# Nanobody substitutions at the surface of transcription elongation factor GreAB

Target, GreAB from Alteromonadales: MKKQPEIIISTADLAELEFQIARIKQPDESIKALEDELARATIVSVKSIPSNVVTIDSQVTFKVSGSGRTFTKTLCLPSCMDKYDDSISIFAPIGSAIIGLSKGQSIEWKIQGVQQSVEIVNVNKNPLR

Starting nanobody, numbered sequentially along the chain: QVQLVESGGGLVQAGGSLRLSCAASGRTDDIVIMGWFRQAPGKEREIVGAISWEVDKTYYADSVRGRVTISRDYAQNTVYLQMNSLKPEDTAVYYCAALGLADLRRGIYTGSYKYWGQGTQVTVSS

Computed backbone of the complex, before any changes:
Amino acid sequence: MKKQPEIIISTADLAELEFQIARIKQPDESIKALEDELARATIVSVKSIPSNVVTIDSQVTFKVSGSGRTFTKTLCLPSCMDKYDDSISIFAPIGSAIIGLSKGQSIEWKIQGVQQSVEIVNVNKNPLR
Amino acid sequence: QVQLVESGGGLVQAGGSLRLSCAASGRTDDIVIMGWFRQAPGKEREIVGAISWEVDKTYYADSVRGRVTISRDYAQNTVYLQMNSLKPEDTAVYYCAALGLADLRRGIYTGSYKYWGQGTQVTVSS
Repeated sequence: MKKQPEIIISTADLAELEFQIARIKQPDESIKALEDELARATIVSVKSIPSNVVTIDSQVTFKVSGSGRTFTKTLCLPSCMDKYDDSISIFAPIGSAIIGLSKGQSIEWKIQGVQQSVEIVNVNKNPLR
Repeated sequence: QVQLVESGGGLVQAGGSLRLSCAASGRTDDIVIMGWFRQAPGKEREIVGAISWEVDKTYYADSVRGRVTISRDYAQNTVYLQMNSLKPEDTAVYYCAALGLADLRRGIYTGSYKYWGQGTQVTVSS
């Protein structure tokens, strides 16, 4: 088994994630994995969340090892997909995999049976976004 | 170490409105979420909604969405539950509860709230 990186979650994001997860009637494997990560997360106050940590409403640049491509997306709630031009749901497979990771961290991620590595390259928390 | 006191309950006609208050005292700096619950006779206690202590984010149960509003007064450590368009089915004892950081990992819907008020009766007549 592979060691998963530690995630850091604000009290506000944790409450939101737990609220949304509780409303999912048939959670899949990625949601159950997220629940396990939240159970082990380092929890900090909203004002104490580091600027380089992926949060809800943060813009994240990440690199996927399989393609070598870099992507920039803004994590948002499923209900807020129109909020940003580059929105991605926190419950899409990649969204749930990267929430709470810090710049420079990588996580191993399996989608459709293919093992991938995802590295967090940059996190932007612009108040206007 | 946290004391919660509900007020504002009573008898109201169907279609009416009522505002409940929950005053918190003691070691309130440990509070992360304030929740409103209700329990009708012969039924399990259920969440009505909750509000984050740090930010203006509210959460509502589907059964009451659109009919209730939760707000807070940080200066007085008080949370309000405004209920509109009341129905006889809303008859219950209403409780406020506080959730600390250690318990947040179990979600805001669980029965793991550490501090509870004694409840206030709301009766909606037809």

None of these binders has been made or tested, and all structures and binding effects are predictions.

## 1. Y59->F/R105->Y/G107->Y

In the nanobody's CDR2, Y59 lies against target A15, E16 and F19. In CDR3, R105 hydrogen-bonds to the backbone of target A39 and A41 and rests on I43, while G107 grazes target E18.

Predicted binding drops sharply, and the starting sequence remains the working design. No reliable pose emerges. Lost hydrogen bonds or crowding by two new rings could be responsible.

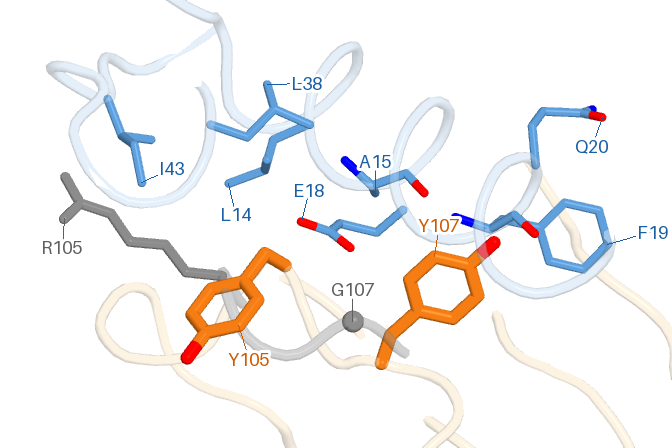
R105->Y/G107->Y overlaid on the earlier pose near target L14, E18 and I43, with old side chains gray, new ones orange and target residues blue. Each close-up shows one of several predicted models, with close polar atoms joined by dashes; some don't hold up in repeat predictions, and the text doesn't count them.

## 2. Y59->M

Y59, which touches target A15, E16 and F19, is replaced alone. By the model's reckoning, this variant is the stronger binder, and it becomes the working design.

M59 keeps E16 and F19 as the pose shifts. Binder I33 and A50 reach target F19 and binder V32 reaches target L14, although binder L104 loosens its hold. Flexible methionine may let the nanobody settle around F19 more easily than a rigid ring does.

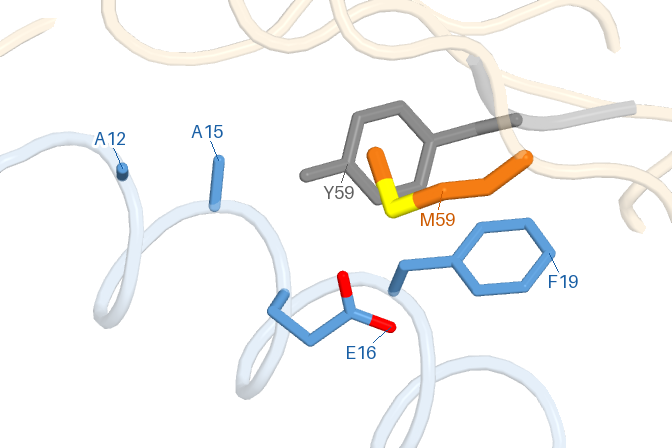
Y59->M beside target A15, E16 and F19.

## 3. K57->D/I108->V

K57 in CDR2 forms a salt bridge with target E16, while I108 in CDR3 now has no lasting contact. Following these substitutions, predicted binding is greatly reduced, and both are dropped.

The complex cannot be modelled with confidence. Aspartate would face E16 with a like charge, making it the likelier cause.

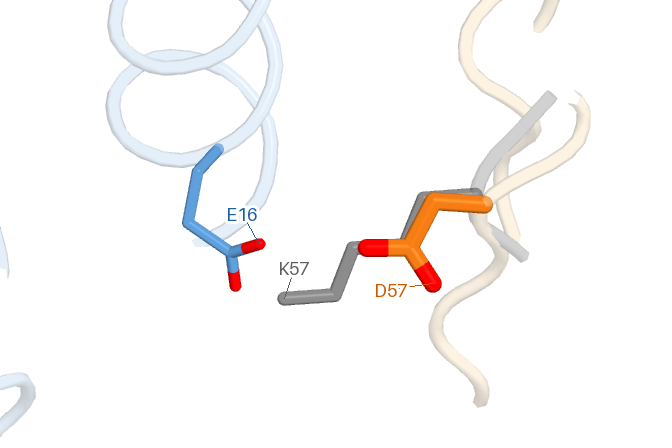
K57->D overlaid on the earlier pose beside target E16.

## 4. K57->D/I108->V/Y109->E

The same pair is joined by a substitution at CDR3 Y109, which hydrogen-bonds to target E18 and touches E35 and A39. With all three, computed binding weakens severely, so the working design stands.

Again the pose is uncertain. Since the pair alone suffices for such a loss, little is learned about E109.

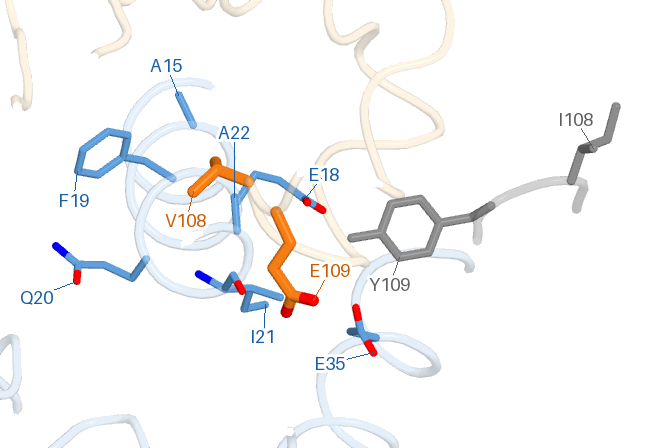
Y109->E/I108->V overlaid on the earlier pose near target E18, F19, A22 and E35.

## 5. I33->R

I33 in CDR1 sits against target A15 and F19. The change is predicted to hurt binding badly and is discarded.

No dependable pose is found. A long, charged side chain probably suits this nonpolar patch poorly, since burial would strip away its water without supplying a partner.

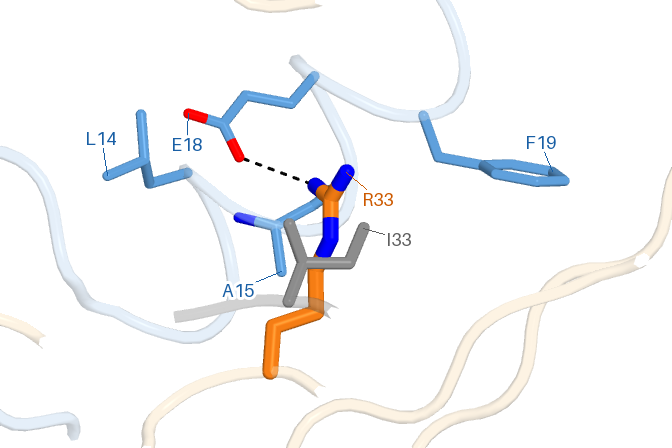
I33->R near target L14, A15, E18 and F19.

## 6. A50->F/E54->Y/L104->I

In CDR2, A50 touches target F19, and E54 hydrogen-bonds to target T11 and the V46 backbone. L104 in CDR3 brushes target L14 and A39. Swapped into the working design, the trio strongly impairs predicted binding and is set aside.

The model cannot place the nanobody securely. Added bulk at 50 and disrupted hydrogen bonding at 54 are both plausible causes.

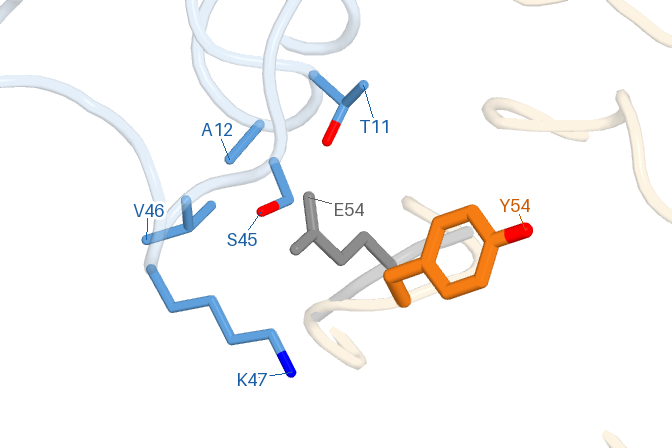
E54->Y overlaid on the earlier pose near target T11, S45, V46 and K47.

## 7. S52->N/Y109->H/Y113->L

S52 in CDR2 skims target A12 and A15. In CDR3, Y109 engages target E18, E35 and A39, and Y113 lightly touches target F19 and A22. Predicted binding moves downward, and the working design is retained.

N52 makes only glancing contacts, while H109 and L113 make no stable ones. The pose shifts, separating binder I33 from target F19. Gains at binder L104 and R105 apparently fail to compensate.

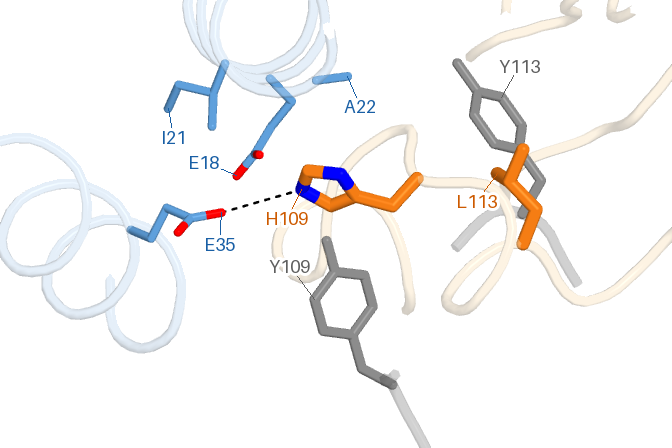
Y109->H/Y113->L near target E18, A22 and E35, with the old binder overlaid on the new pose.

## 8. I33->V/E54->D/L101->I

I33 contacts target A15 and F19, E54 bonds to target T11 and V46, and L101 in CDR3 leans on target I43. The model rates this variant a weaker binder than the working design, and it goes no further.

Its pose is unresolved. The shorter aspartate may fall short of the glutamate's partners, though the three effects cannot be separated.

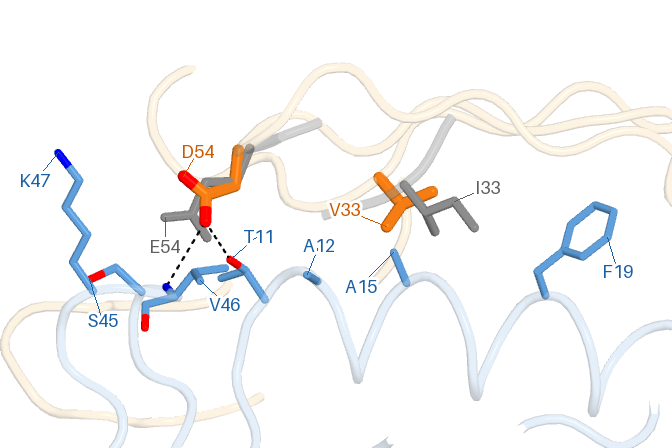
E54->D/I33->V near target T11, A15, F19 and V46.

## 9. S52->V/Y109->E

S52 has only slight contact with target A12 and A15, whereas Y109 is hydrogen-bonded to target E18. Following these substitutions, predicted binding is enhanced, and both enter the working design.

V52 settles against target A12, and E109 against target A22. In the shifted pose, binder E54 bonds to the target K47 backbone and binder M59 reaches target A15, while binder I33 and A50 leave F19. Valine plausibly offers A12 a better nonpolar partner, but the credit belongs to the pair.

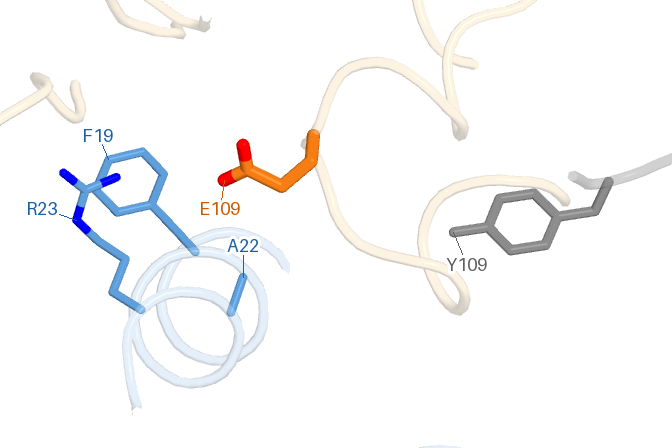
Y109->E near target F19, A22 and R23, with the old binder overlaid on the new pose.

## 10. I33->V/I108->V

I33 now just grazes target A15, while I108 lies on target A15 and F19. With both shortened, modelled binding improves, and the pair is carried forward.

V33 still grazes A15, V108 adds target E18 to its contacts, and binder V32 meets target T11. Smaller side chains may allow a closer fit to the helix. Both substitutions appeared in weaker designs, which points suspicion at their companions there, although the pose has since changed.

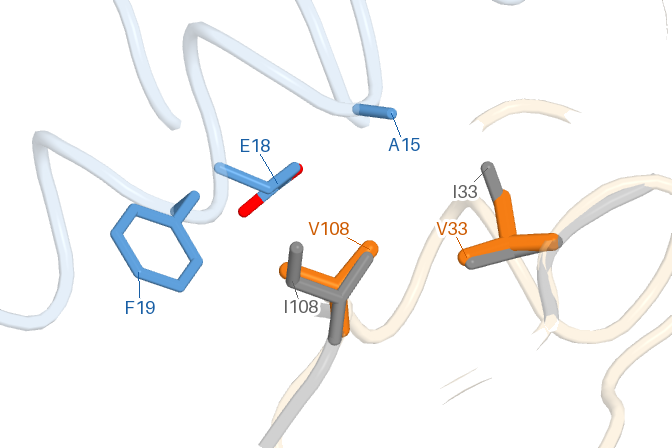
I108->V/I33->V beside target A15, E18 and F19.

## 11. V55->P/R105->A/G107->Y

V55 in CDR2 touches target V46, R105 bonds to the backbone of target A39 and A41, and G107 skims target E18. The combination is expected to hurt binding greatly and is not kept.

No trustworthy pose results. As in design 1, the arginine is lost and a ring replaces glycine. Proline may also distort CDR2.

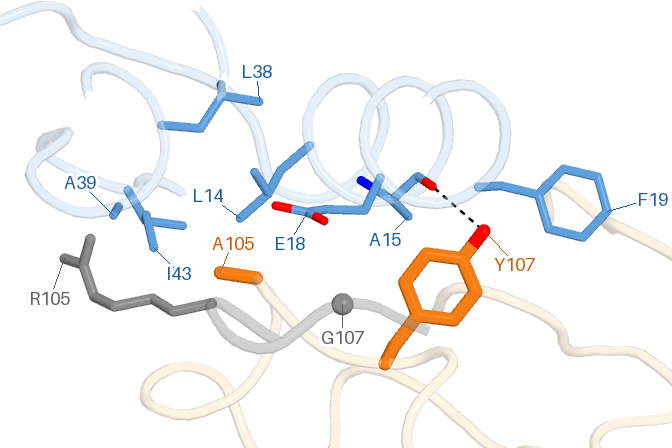
R105->A/G107->Y near target E18, A39 and I43.

## 12. V32->T/D56->G/T110->E

V32 in CDR1 touches target T11, while D56 in CDR2 and T110 in CDR3 have no persistent contacts. Together the substitutions boost predicted binding, giving a new working design.

T32 still touches T11, and G56 and E110 remain unengaged. The contacts do not explain the gain.

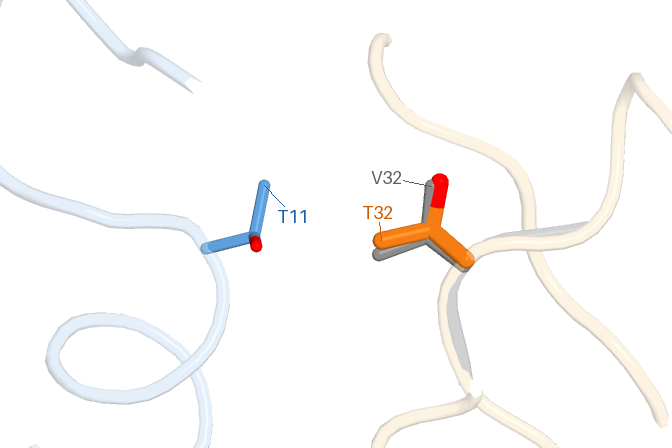
V32->T beside target T11.

## 13. K57->L/R105->D

K57 pairs with target E16, and R105 bonds to the backbone of target A39 and A41. Predicted binding falls steeply, so neither substitution is adopted.

L57 touches target A12 and E16 but cannot form a salt bridge. D105 only brushes its surroundings and cannot donate side-chain hydrogen bonds to backbone carbonyls. Both losses probably contribute.

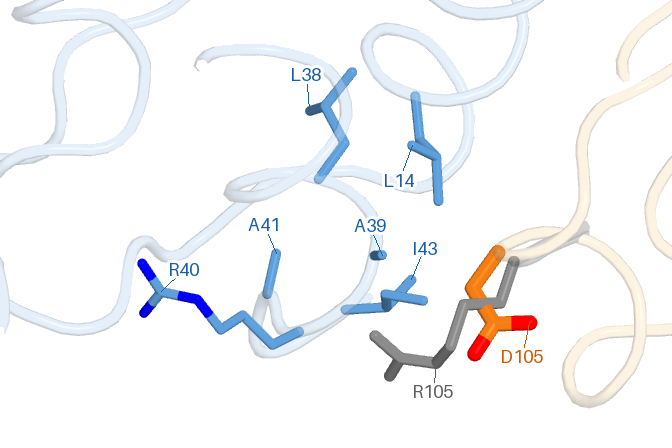
R105->D near target A39, R40, A41 and I43.

## 14. L104->F/E109->Y

L104 nestles against target T11, L14 and A15. E109 touches target A22 and by now forms a salt bridge with R23. By the model's reckoning, the variant binds far more weakly, and the working design is unchanged.

F104 trades A15 for target I43, and Y109 merely grazes target E18. Binder D62 takes over the bridge to R23, but binder R65 brings a like charge close. Losing the E109 pairing and fitting a larger ring at 104 may both be costly.

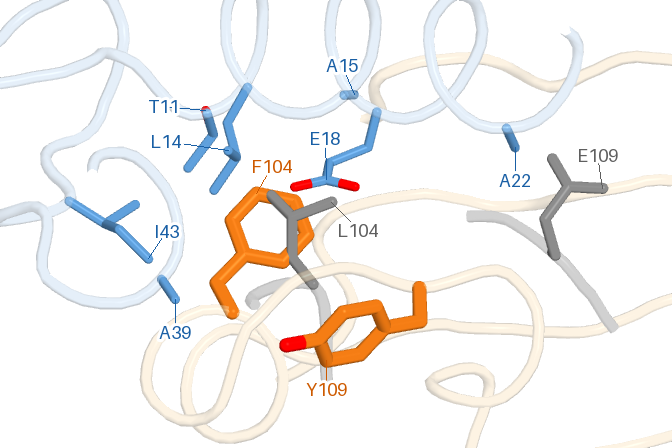
L104->F/E109->Y near target T11, L14, E18, A22 and I43.

## 15. V52->I/R105->T

V52 rests on target A12, and R105 holds the backbone of target A39 and A41. Following these substitutions, computed binding is much reduced, and both are dropped.

I52 adds target A15, and binder E54 gains a hydrogen bond to target T11. T105, however, scarcely reaches target E18 and I43. The missing arginine bonds probably outweigh those gains.

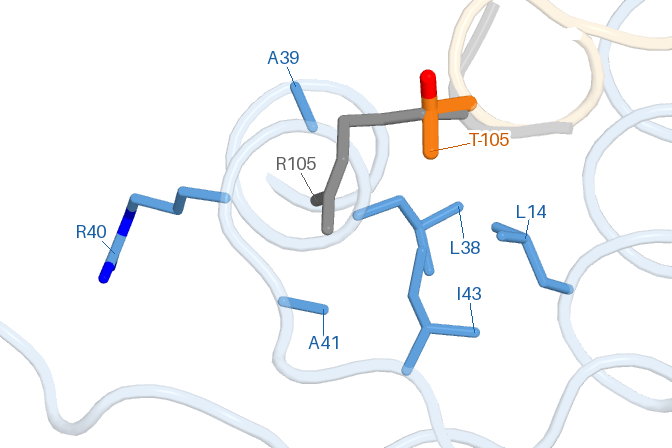
R105->T near target A39, A41 and I43.

## 16. L104->F/V108->P

L104 contacts target T11, L14 and A15, and V108 contacts target A15, E18 and F19. With this pair, predicted binding weakens greatly, leaving the working design in place.

F104 keeps all three partners and adds target I43, while P108 loses A15. Binder D62 replaces E109 as the partner of target R23. The ring or the proline may strain CDR3, so the extra contact need not mean a better fit.

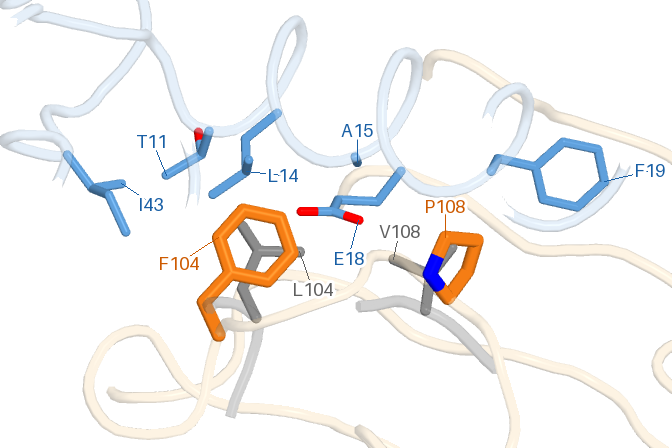
L104->F/V108->P near target L14, A15, F19 and I43.

## 17. T32->N/L104->F/R105->P

T32 touches target T11, L104 lies on target T11, L14 and A15, and R105 bonds to the backbone of target A39 and A41. The change is predicted to hurt binding severely and is rejected.

No convincing pose is obtained. Proline removes the arginine's hydrogen bonds and restricts the loop beside an enlarged residue, which may explain the loss.

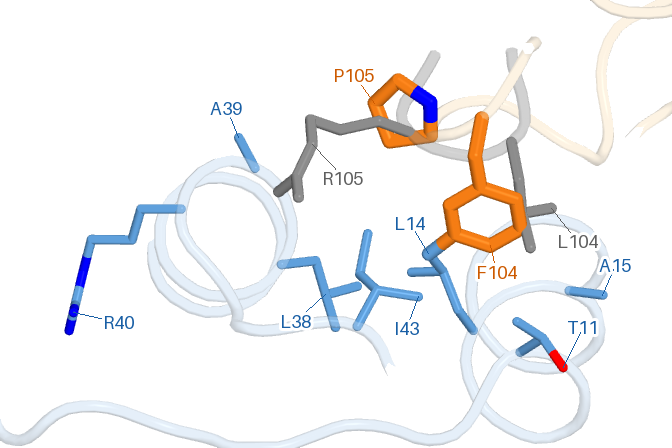
R105->P/L104->F near target T11, L14, A39 and I43.

## The resulting nanobody

Design 12 is the best overall, with a confidently modelled interface and predicted binding far above that of the start. It carries V32->T/I33->V/S52->V/D56->G/Y59->M/I108->V/E109 in place of Y109/T110->E.

Final sequence: QVQLVESGGGLVQAGGSLRLSCAASGRTDDITVMGWFRQAPGKEREIVGAIVWEVGKTMYADSVRGRVTISRDYAQNTVYLQMNSLKPEDTAVYYCAALGLADLRRGVEEGSYKYWGQGTQVTVSS

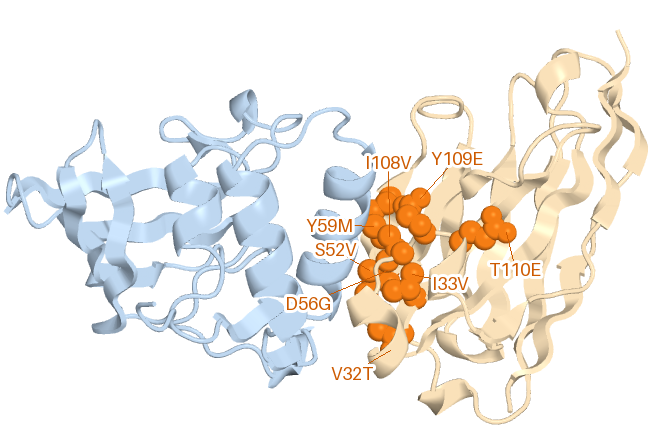
The final complex, with the target pale blue, the binder pale orange and side chains that differ from the start as orange spheres.

## What the target wants from a binder

The predictions favor compact or flexible nonpolar side chains along the target helix from T11 to F19. Binder V52 meets A12, L104 covers T11, L14 and A15, and M59, V108 and framework I47 surround F19. Binder V55 and L101 cover target V46 and I43.

They also favor well-placed polar groups: lysine at binder 57 for target E16, glutamate at 109 for target R23, glutamate at 54 for the backbone of target V46 and K47, and arginine at 105 for the backbone of target A39 and A41. Every replacement of R105 accompanies a large predicted loss, although none occurs alone.

The clearest thing to avoid is arginine at binder 33. Removing the positive charge at 57, placing aromatic rings at 104 or 107, and introducing proline at 55, 105 or 108 also look unfavorable, but that evidence comes only from combined substitutions.